Q: The target is a thioredoxin fold domain-containing protein from Schlegelella aquatica.

Target sequence: MKLRAAWPPPGREAGTTNRSRRAVWQALCGGALLGAVALARSGPAALPPARAEGAQQGRLPEPASLPALAQAAAARGEPVLLLVSLPGCPYCETARRAYLQPLAREQGAVVAEIDMDSAKALEDYGGRASTQSAVARRLRIRVAPTVLFLDPSGRELAPRLEGLVVPDFYGAYLEERWRQARGSLRAAKR

Starting minibinder: SKRELRKELRRKKKLLRKLQKLFKKYEKNNGKDKEQFKKAKAEHDSFVKDLKKQIKKLEKELKQ

Predicted structure:
């Protein structure tokens, strides 16, 4: 029997880098905006100001608590697929819309999303009150998008997917890792 | 249930063959960009290694 200490203490001494992470993220998610619109046709029926609602229609649910979400998912025999994203990141949008949403809708995967730069509150494992960005740092997220496959104790049930290198293969990678994580979770429950 | 394990094994073997075929096609069409190809190959090789490991695990389980 060999011990798989998958966590040698990481020589993660210091290092670094608060700002370099931000630079890397921005390089992956560059975006340009424009636009100021002048106009005003404001009828009372003019509904949505724009786009805010449409953009949010594509988001995955943001959790208030990772352990509570993972416990609820595990009661259904499902791991949590956690997308760690950044605003304005085109590859994150691709992972969300083309792969994670269909997997949830069509096959019942439990998906959720946090923003690796956000100060929004998020309860971490162990009951620790935290933020989305602090949790992303604890998880050592280095690139967006990243997808993790989590159980109620915070263990990763399959290797995470870091980035989106070849879109044509990403769906197969995601589905296989999701199935691996489900199998591990359901086997442990027996 | 052995029936479910055999079904999962067949699915993984079919996926392995599909990924290997797709990667050969990818290599022919995209081998010019050495940096992108290096990343894609590293990702593919890592995934295939894990998938083969899962296949072996299922095969052992089916033998008892």
């Amino acid at each position: 029997m060999k011990l798989r200490a998958a966590w040698p203490p990481p020589g993660r001494e210091a290092g670094t880098t608060n700002r370099s992470r931000r630079a890397v993220w921005q390089a992956l998610c560059g975006g340009a905006l424009l636009g100021a619109v002048a106009l005003a046709r404001s009828g009372p029926a003019a509904l949505p100001p724009a786009r805010a609602e449409g953009a949010q229609q594509g988001r995955l649910p943001e959790p208030a608590s990772l352990p509570a979400l993972a416990q609820a998912a595990a009661a259904r025999g499902e791991p949590v697929l956690l997308l760690v994203s950044l605003p304005g990141c085109p590859y994150c949008e691709t992972a969300r819309r083309a792969y994670l949403q269909p997997l949830a809708r069509e096959q019942g995967a439990v998906v959720a999303e946090i923003d690796m730069d956000s100060a929004k509150a998020l309860e971490d494992y162990g009951g620790r009150a935290s933020t989305q960005s602090a949790v992303a740092r604890r998880l050592r997220i280095r690139v967006a998008p990243t997808v993790l496959f989590l159980d109620p104790s915070g263990r990763e049930l399959a290797p995470r997917l870091e980035g989106l290198v070849v879109p044509d293969f990403y769906g197969a990678y995601l589905e296989e890792r999701w199935r691996q994580a489900r199998g591990s979770l359901r086997a442990a429950k027996r | 249930s052995k029936r479910e394990l055999r079904k999962e094994l067949r699915r993984k073997k079919k996926l392995l063959r599909k990924l290997q075929k797709l990667f050969k096609k990818y290599e022919k069409n995209n081998g010019k960009d050495k940096e992108q190809f290096k990343k894609a190959k590293a990702e593919h090789d890592s995934f295939v290694k894990d998938l083969k490991k899962q296949i072996k695990k299922l095969e052992k389980e089916l033998k008892q």

A: All structures and outcomes here are predicted, and none is measured.

Q: What is the expected outcome of Glu43→Gln, in the binder's second helix?

A: Probably improved binding. Both side chains rest against the target's Val165 and Tyr173, but glutamine adds hydrogen bonds to the backbone of its loop residues Glu162 and Gly163. Unlike glutamate, the amide can donate hydrogen bonds, which likely explains the gain. This becomes the working design.

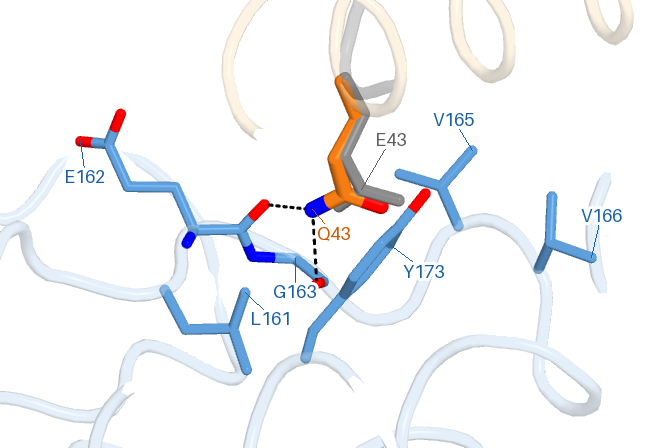
Glu43→Gln near the target's Glu162, Gly163, Val165 and Tyr173, with the old side chain gray, the new one orange and target residues blue. Here and below, any dashes link polar atoms that lie close in one sampled model; some don't hold up in repeat predictions, and the text doesn't count them.

Q: Does the Gln54→Leu variant, further along that helix, bind less or more tightly than the working design?

A: About equally, by prediction. Leucine still touches the target's Gln180 but loses glutamine's hydrogen bond to it. The binder's Leu51 gains contact with the target's Glu176, perhaps compensating. Gln54 stays.

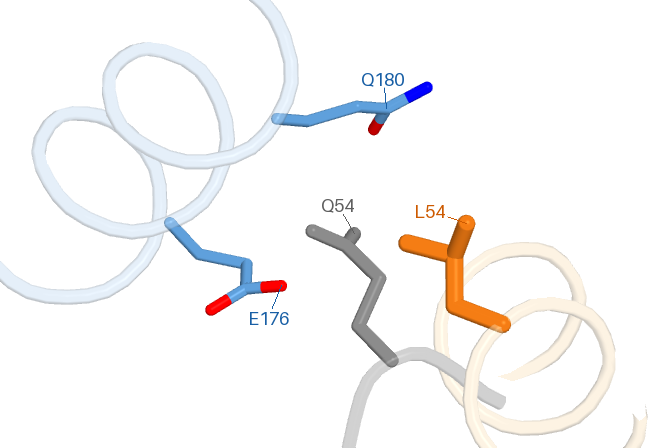
Gln54→Leu beside the target's Glu176 and Gln180.

Q: Which better describes the Gln43→Phe variant, a stronger binder or a weaker one?

A: A weaker one, as modelled. The ring meets the target's Leu161, Val165 and Tyr173 but cannot hydrogen-bond to the loop. The binder also shifts, losing the hydrogen bond from its Gln36 to the Val165 backbone and the salt bridge from its Asp50 to the target's Arg177.

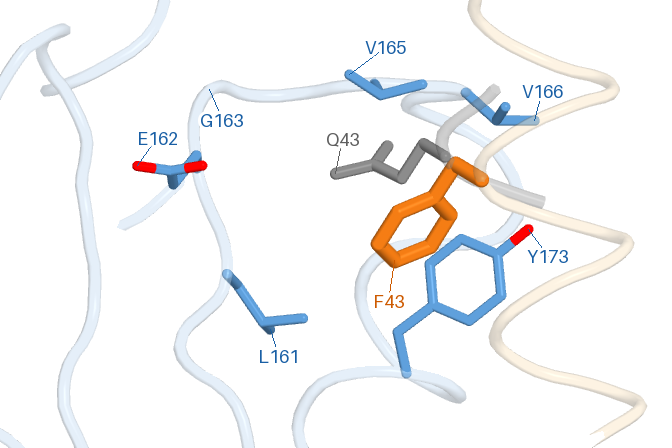
Gln43→Phe among the target's Leu161, Val165 and Tyr173.

Q: Is His44→Phe, one position along, expected to increase affinity?

A: Yes, an increase is expected. Histidine only grazes the target's Tyr173, whereas phenylalanine settles against its Phe169. The binder's Leu19 also trades Tyr173 for Phe169, so fuller nonpolar cover of that ring may be the benefit. Phe44 joins the working design.

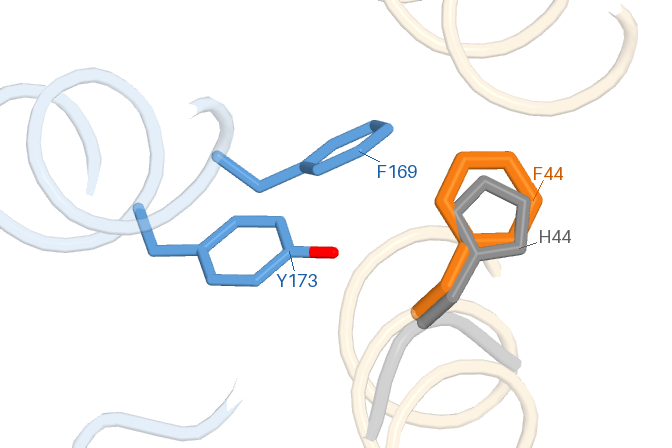
His44→Phe near the target's Phe169 and Tyr173.

Q: With Phe44 in place, does reverting with Gln43→Glu bring about stronger binding?

A: No, predicted binding weakens. Contact with the target's Val165 and Tyr173 remains, but the hydrogen bonds to Glu162 and Gly163 disappear, which supports the value of the amide.

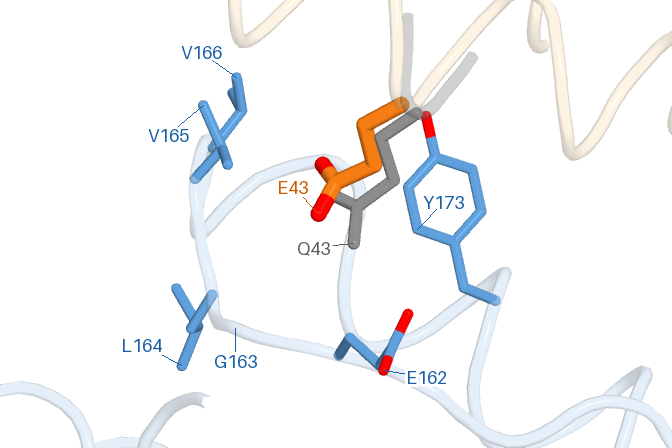
Gln43→Glu near the target's Glu162, Gly163, Val165 and Tyr173.

Q: If Gln36→Tyr, early in the second helix, were the only difference from the working design, would binding remain the same?

A: No, it is predicted to decrease. Tyrosine hydrogen-bonds to the backbone of the target's Val165, as glutamine does, and also presses against that residue. These contacts don't account for the decline.

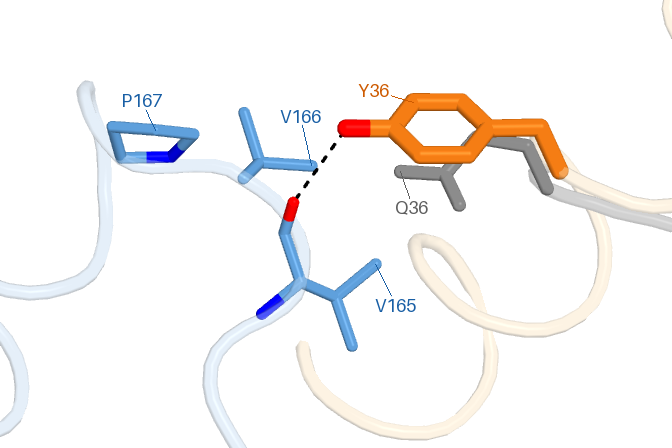
Gln36→Tyr by the target's Val165, Val166 and Pro167.

Q: What is the expected outcome of Gln54→Lys?

A: Probably diminished binding. Lysine touches the target's Gln180 without the hydrogen bond. Leucine loses that bond at no apparent cost, so the added positive charge, near the target's Arg177 and Arg179, may contribute.

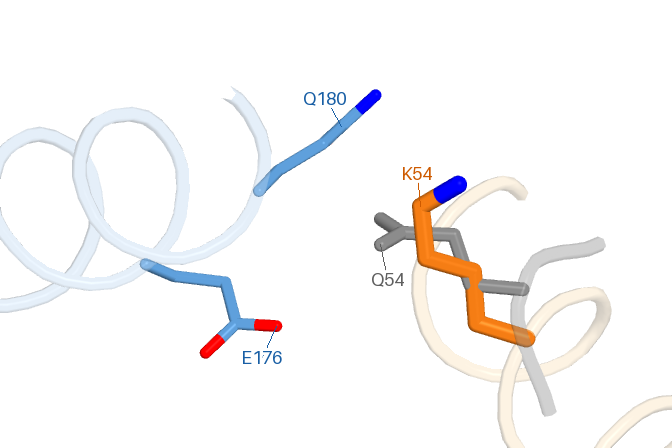
Gln54→Lys beside the target's Glu176 and Gln180.

Q: Does Ser46→Asp, midway along the second helix, make binding looser or tighter?

A: Neither, in the prediction. Both residues only brush the target's Arg177, and the new negative charge forms no salt bridge with it. The working design keeps serine.

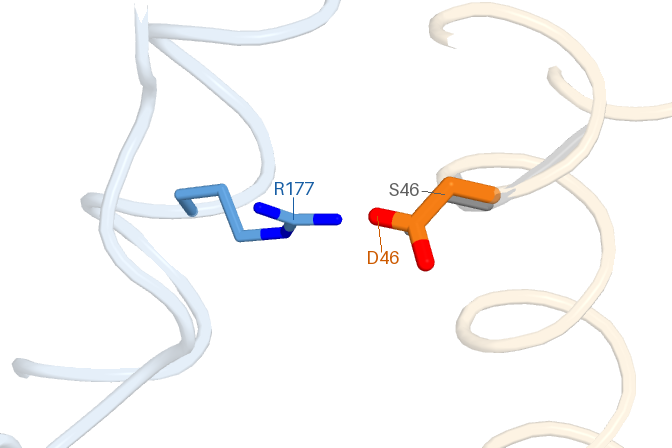
Ser46→Asp near the target's Arg177.

Q: Is the Gln54→Phe variant a stronger binder or a weaker one?

A: A weaker one is predicted. The ring lies against the target's Gln180 with no hydrogen bond. Since leucine is tolerated, a larger, more rigid side chain may fit poorly beside this polar residue.

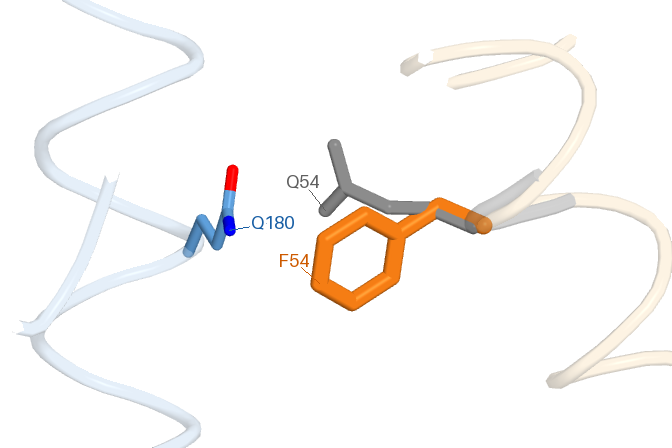
Gln54→Phe beside the target's Gln180.

Q: Is Tyr26→Met, in the first helix, expected to increase affinity?

A: No, a decrease is expected. Both residues contact the target's Val166 and Phe169, so the partners alone don't explain it. A flat ring may cover this nonpolar patch better than a flexible chain.

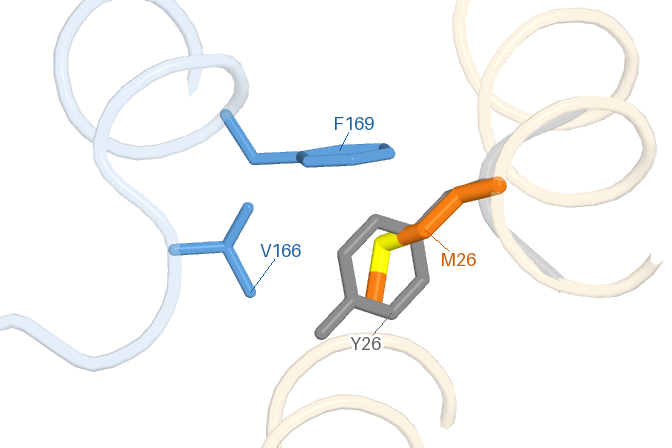
Tyr26→Met against the target's Val166 and Phe169.

Q: Does Asp50→Gln, in the second helix, bring about stronger binding?

A: No, modelled binding weakens. Glutamine gives up the salt bridge with the target's Arg177, instead touching Pro159 and hydrogen-bonding to Gln180. The binder's Leu19 gains contact with Ala172, but its Phe47 loses packing against Arg177, and its Gln54 against Gln180. The new contacts apparently don't repay the losses.

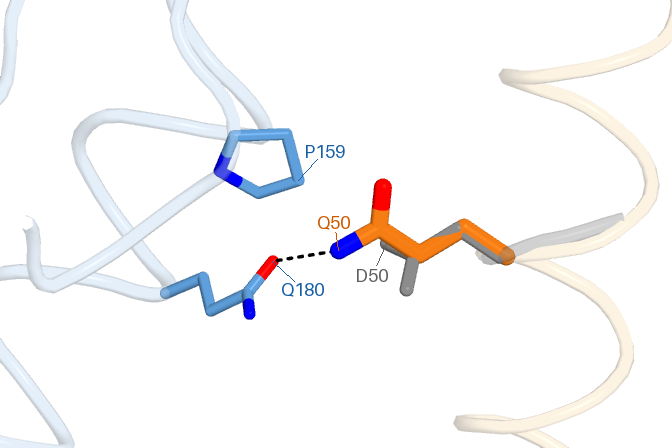
Asp50→Gln near the target's Pro159 and Gln180.

Q: If Phe23→Ile, in the first helix, were the only difference, would binding remain the same?

A: No, it is predicted to fall sharply. Isoleucine still reaches the target's Phe169, but the binder's Tyr26 no longer does, and its Gln54 loses packing against Gln180. The Phe23 ring may help seat the whole binder in a way that a shorter, branched side chain cannot.

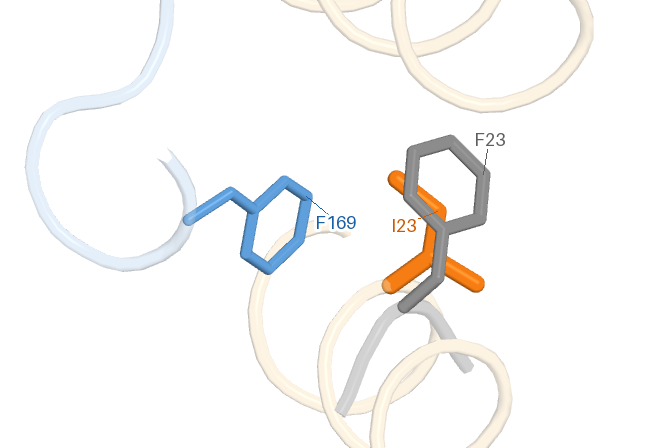
Phe23→Ile against the target's Phe169.

Q: What is the expected outcome of Leu19→Lys, one turn earlier?

A: Probably greatly diminished binding. Leucine sits against the target's Phe169, while the lysine variant yields no reliable bound arrangement, so its contacts are unknown. Placing a charge in this nonpolar cluster is plausibly costly.

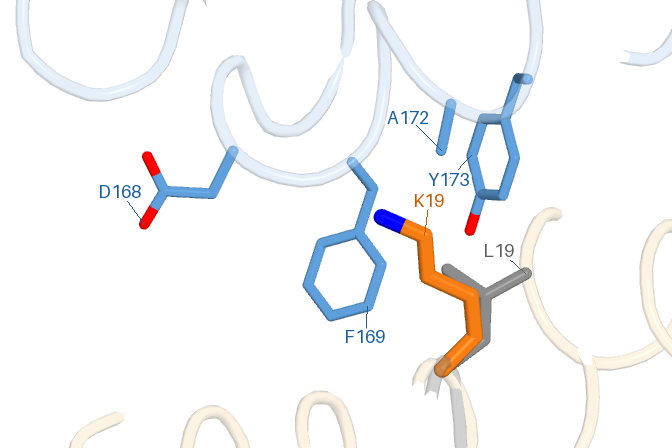
Leu19→Lys, overlaid on the working design's pose, near the target's Asp168, Phe169, Ala172 and Tyr173.

Q: Does the Leu22→Ala variant, also in the first helix, bind less or more tightly?

A: About equally, as computed. Alanine still touches the target's Phe169, although the binder's Phe44 loses its contact there. Leucine's bulk seems dispensable, but with no gain the working design retains it.

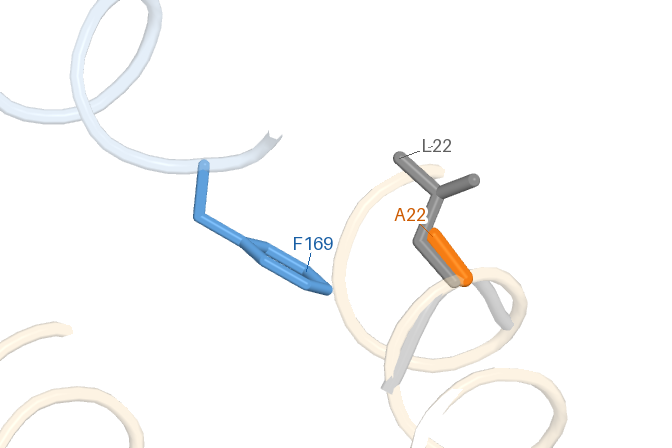
Leu22→Ala beside the target's Phe169.

Q: Which better describes the Asp50→Trp variant, stronger or weaker?

A: Stronger, by prediction. The salt bridge with the target's Arg177 goes, but the broad indole ring lies against Pro159, Glu176, Arg177 and Gln180. The binder's Leu19 gains Ala172 and its Phe47 loses Arg177, just as with glutamine at 50, so the ring's wider packing is the likely advantage. Trp50 enters the working design.

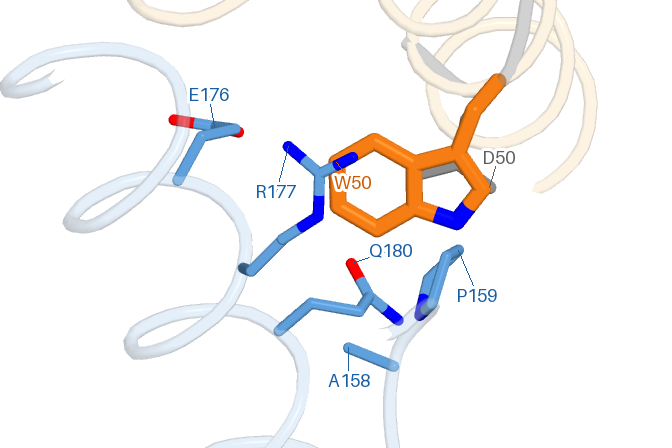
Asp50→Trp among the target's Pro159, Glu176, Arg177 and Gln180.

Q: Is Gln43→Arg expected to increase affinity?

A: No, a decrease is expected. Arginine keeps the hydrogen bond to the target's Glu162 backbone and the contact with Val165, but loses Gly163 and Tyr173. It can donate hydrogen bonds, yet seems too long to fit as glutamine does.

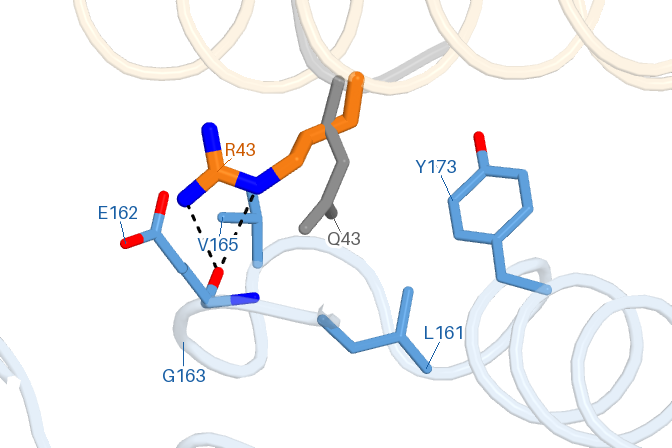
Gln43→Arg near the target's Glu162, Gly163, Val165 and Tyr173.

Q: Which design is best overall?

A: The one carrying Glu43→Gln, His44→Phe and Asp50→Trp. It is predicted to bind far better than the start, with a confidently modelled interface.

Final sequence: SKRELRKELRRKKKLLRKLQKLFKKYEKNNGKDKEQFKKAKAQFDSFVKWLKKQIKKLEKELKQ

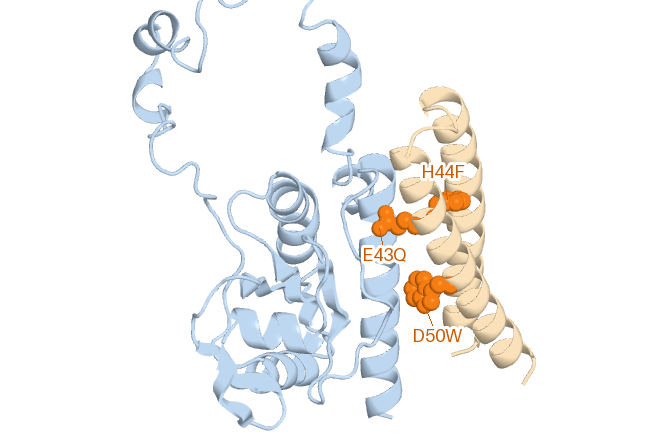
The final complex, with the target pale blue, the binder pale orange and the changed side chains as orange spheres.

Q: What does this target want from a binder?

A: The predictions favor a nonpolar cluster around the target's Phe169, built from the binder's Leu19 and aromatic rings at 23, 26 and 44, with alanine sufficient at 22. At 43 they favor glutamine, whose amide bonds to the loop backbone at Glu162 and Gly163. At 50 they prefer a broad tryptophan ring to a salt bridge, and at 54 glutamine or leucine against the target's Gln180. The binder's Phe47 also covers Tyr173 and Glu176, and its Arg11 and Lys12 form salt bridges with Glu176, though no swap tests these three.

Above all, the predictions argue against lysine at 19 and isoleucine at 23. They also disfavor methionine at 26, tyrosine at 36, glutamine at 50, lysine or phenylalanine at 54, and glutamate, phenylalanine or arginine at 43.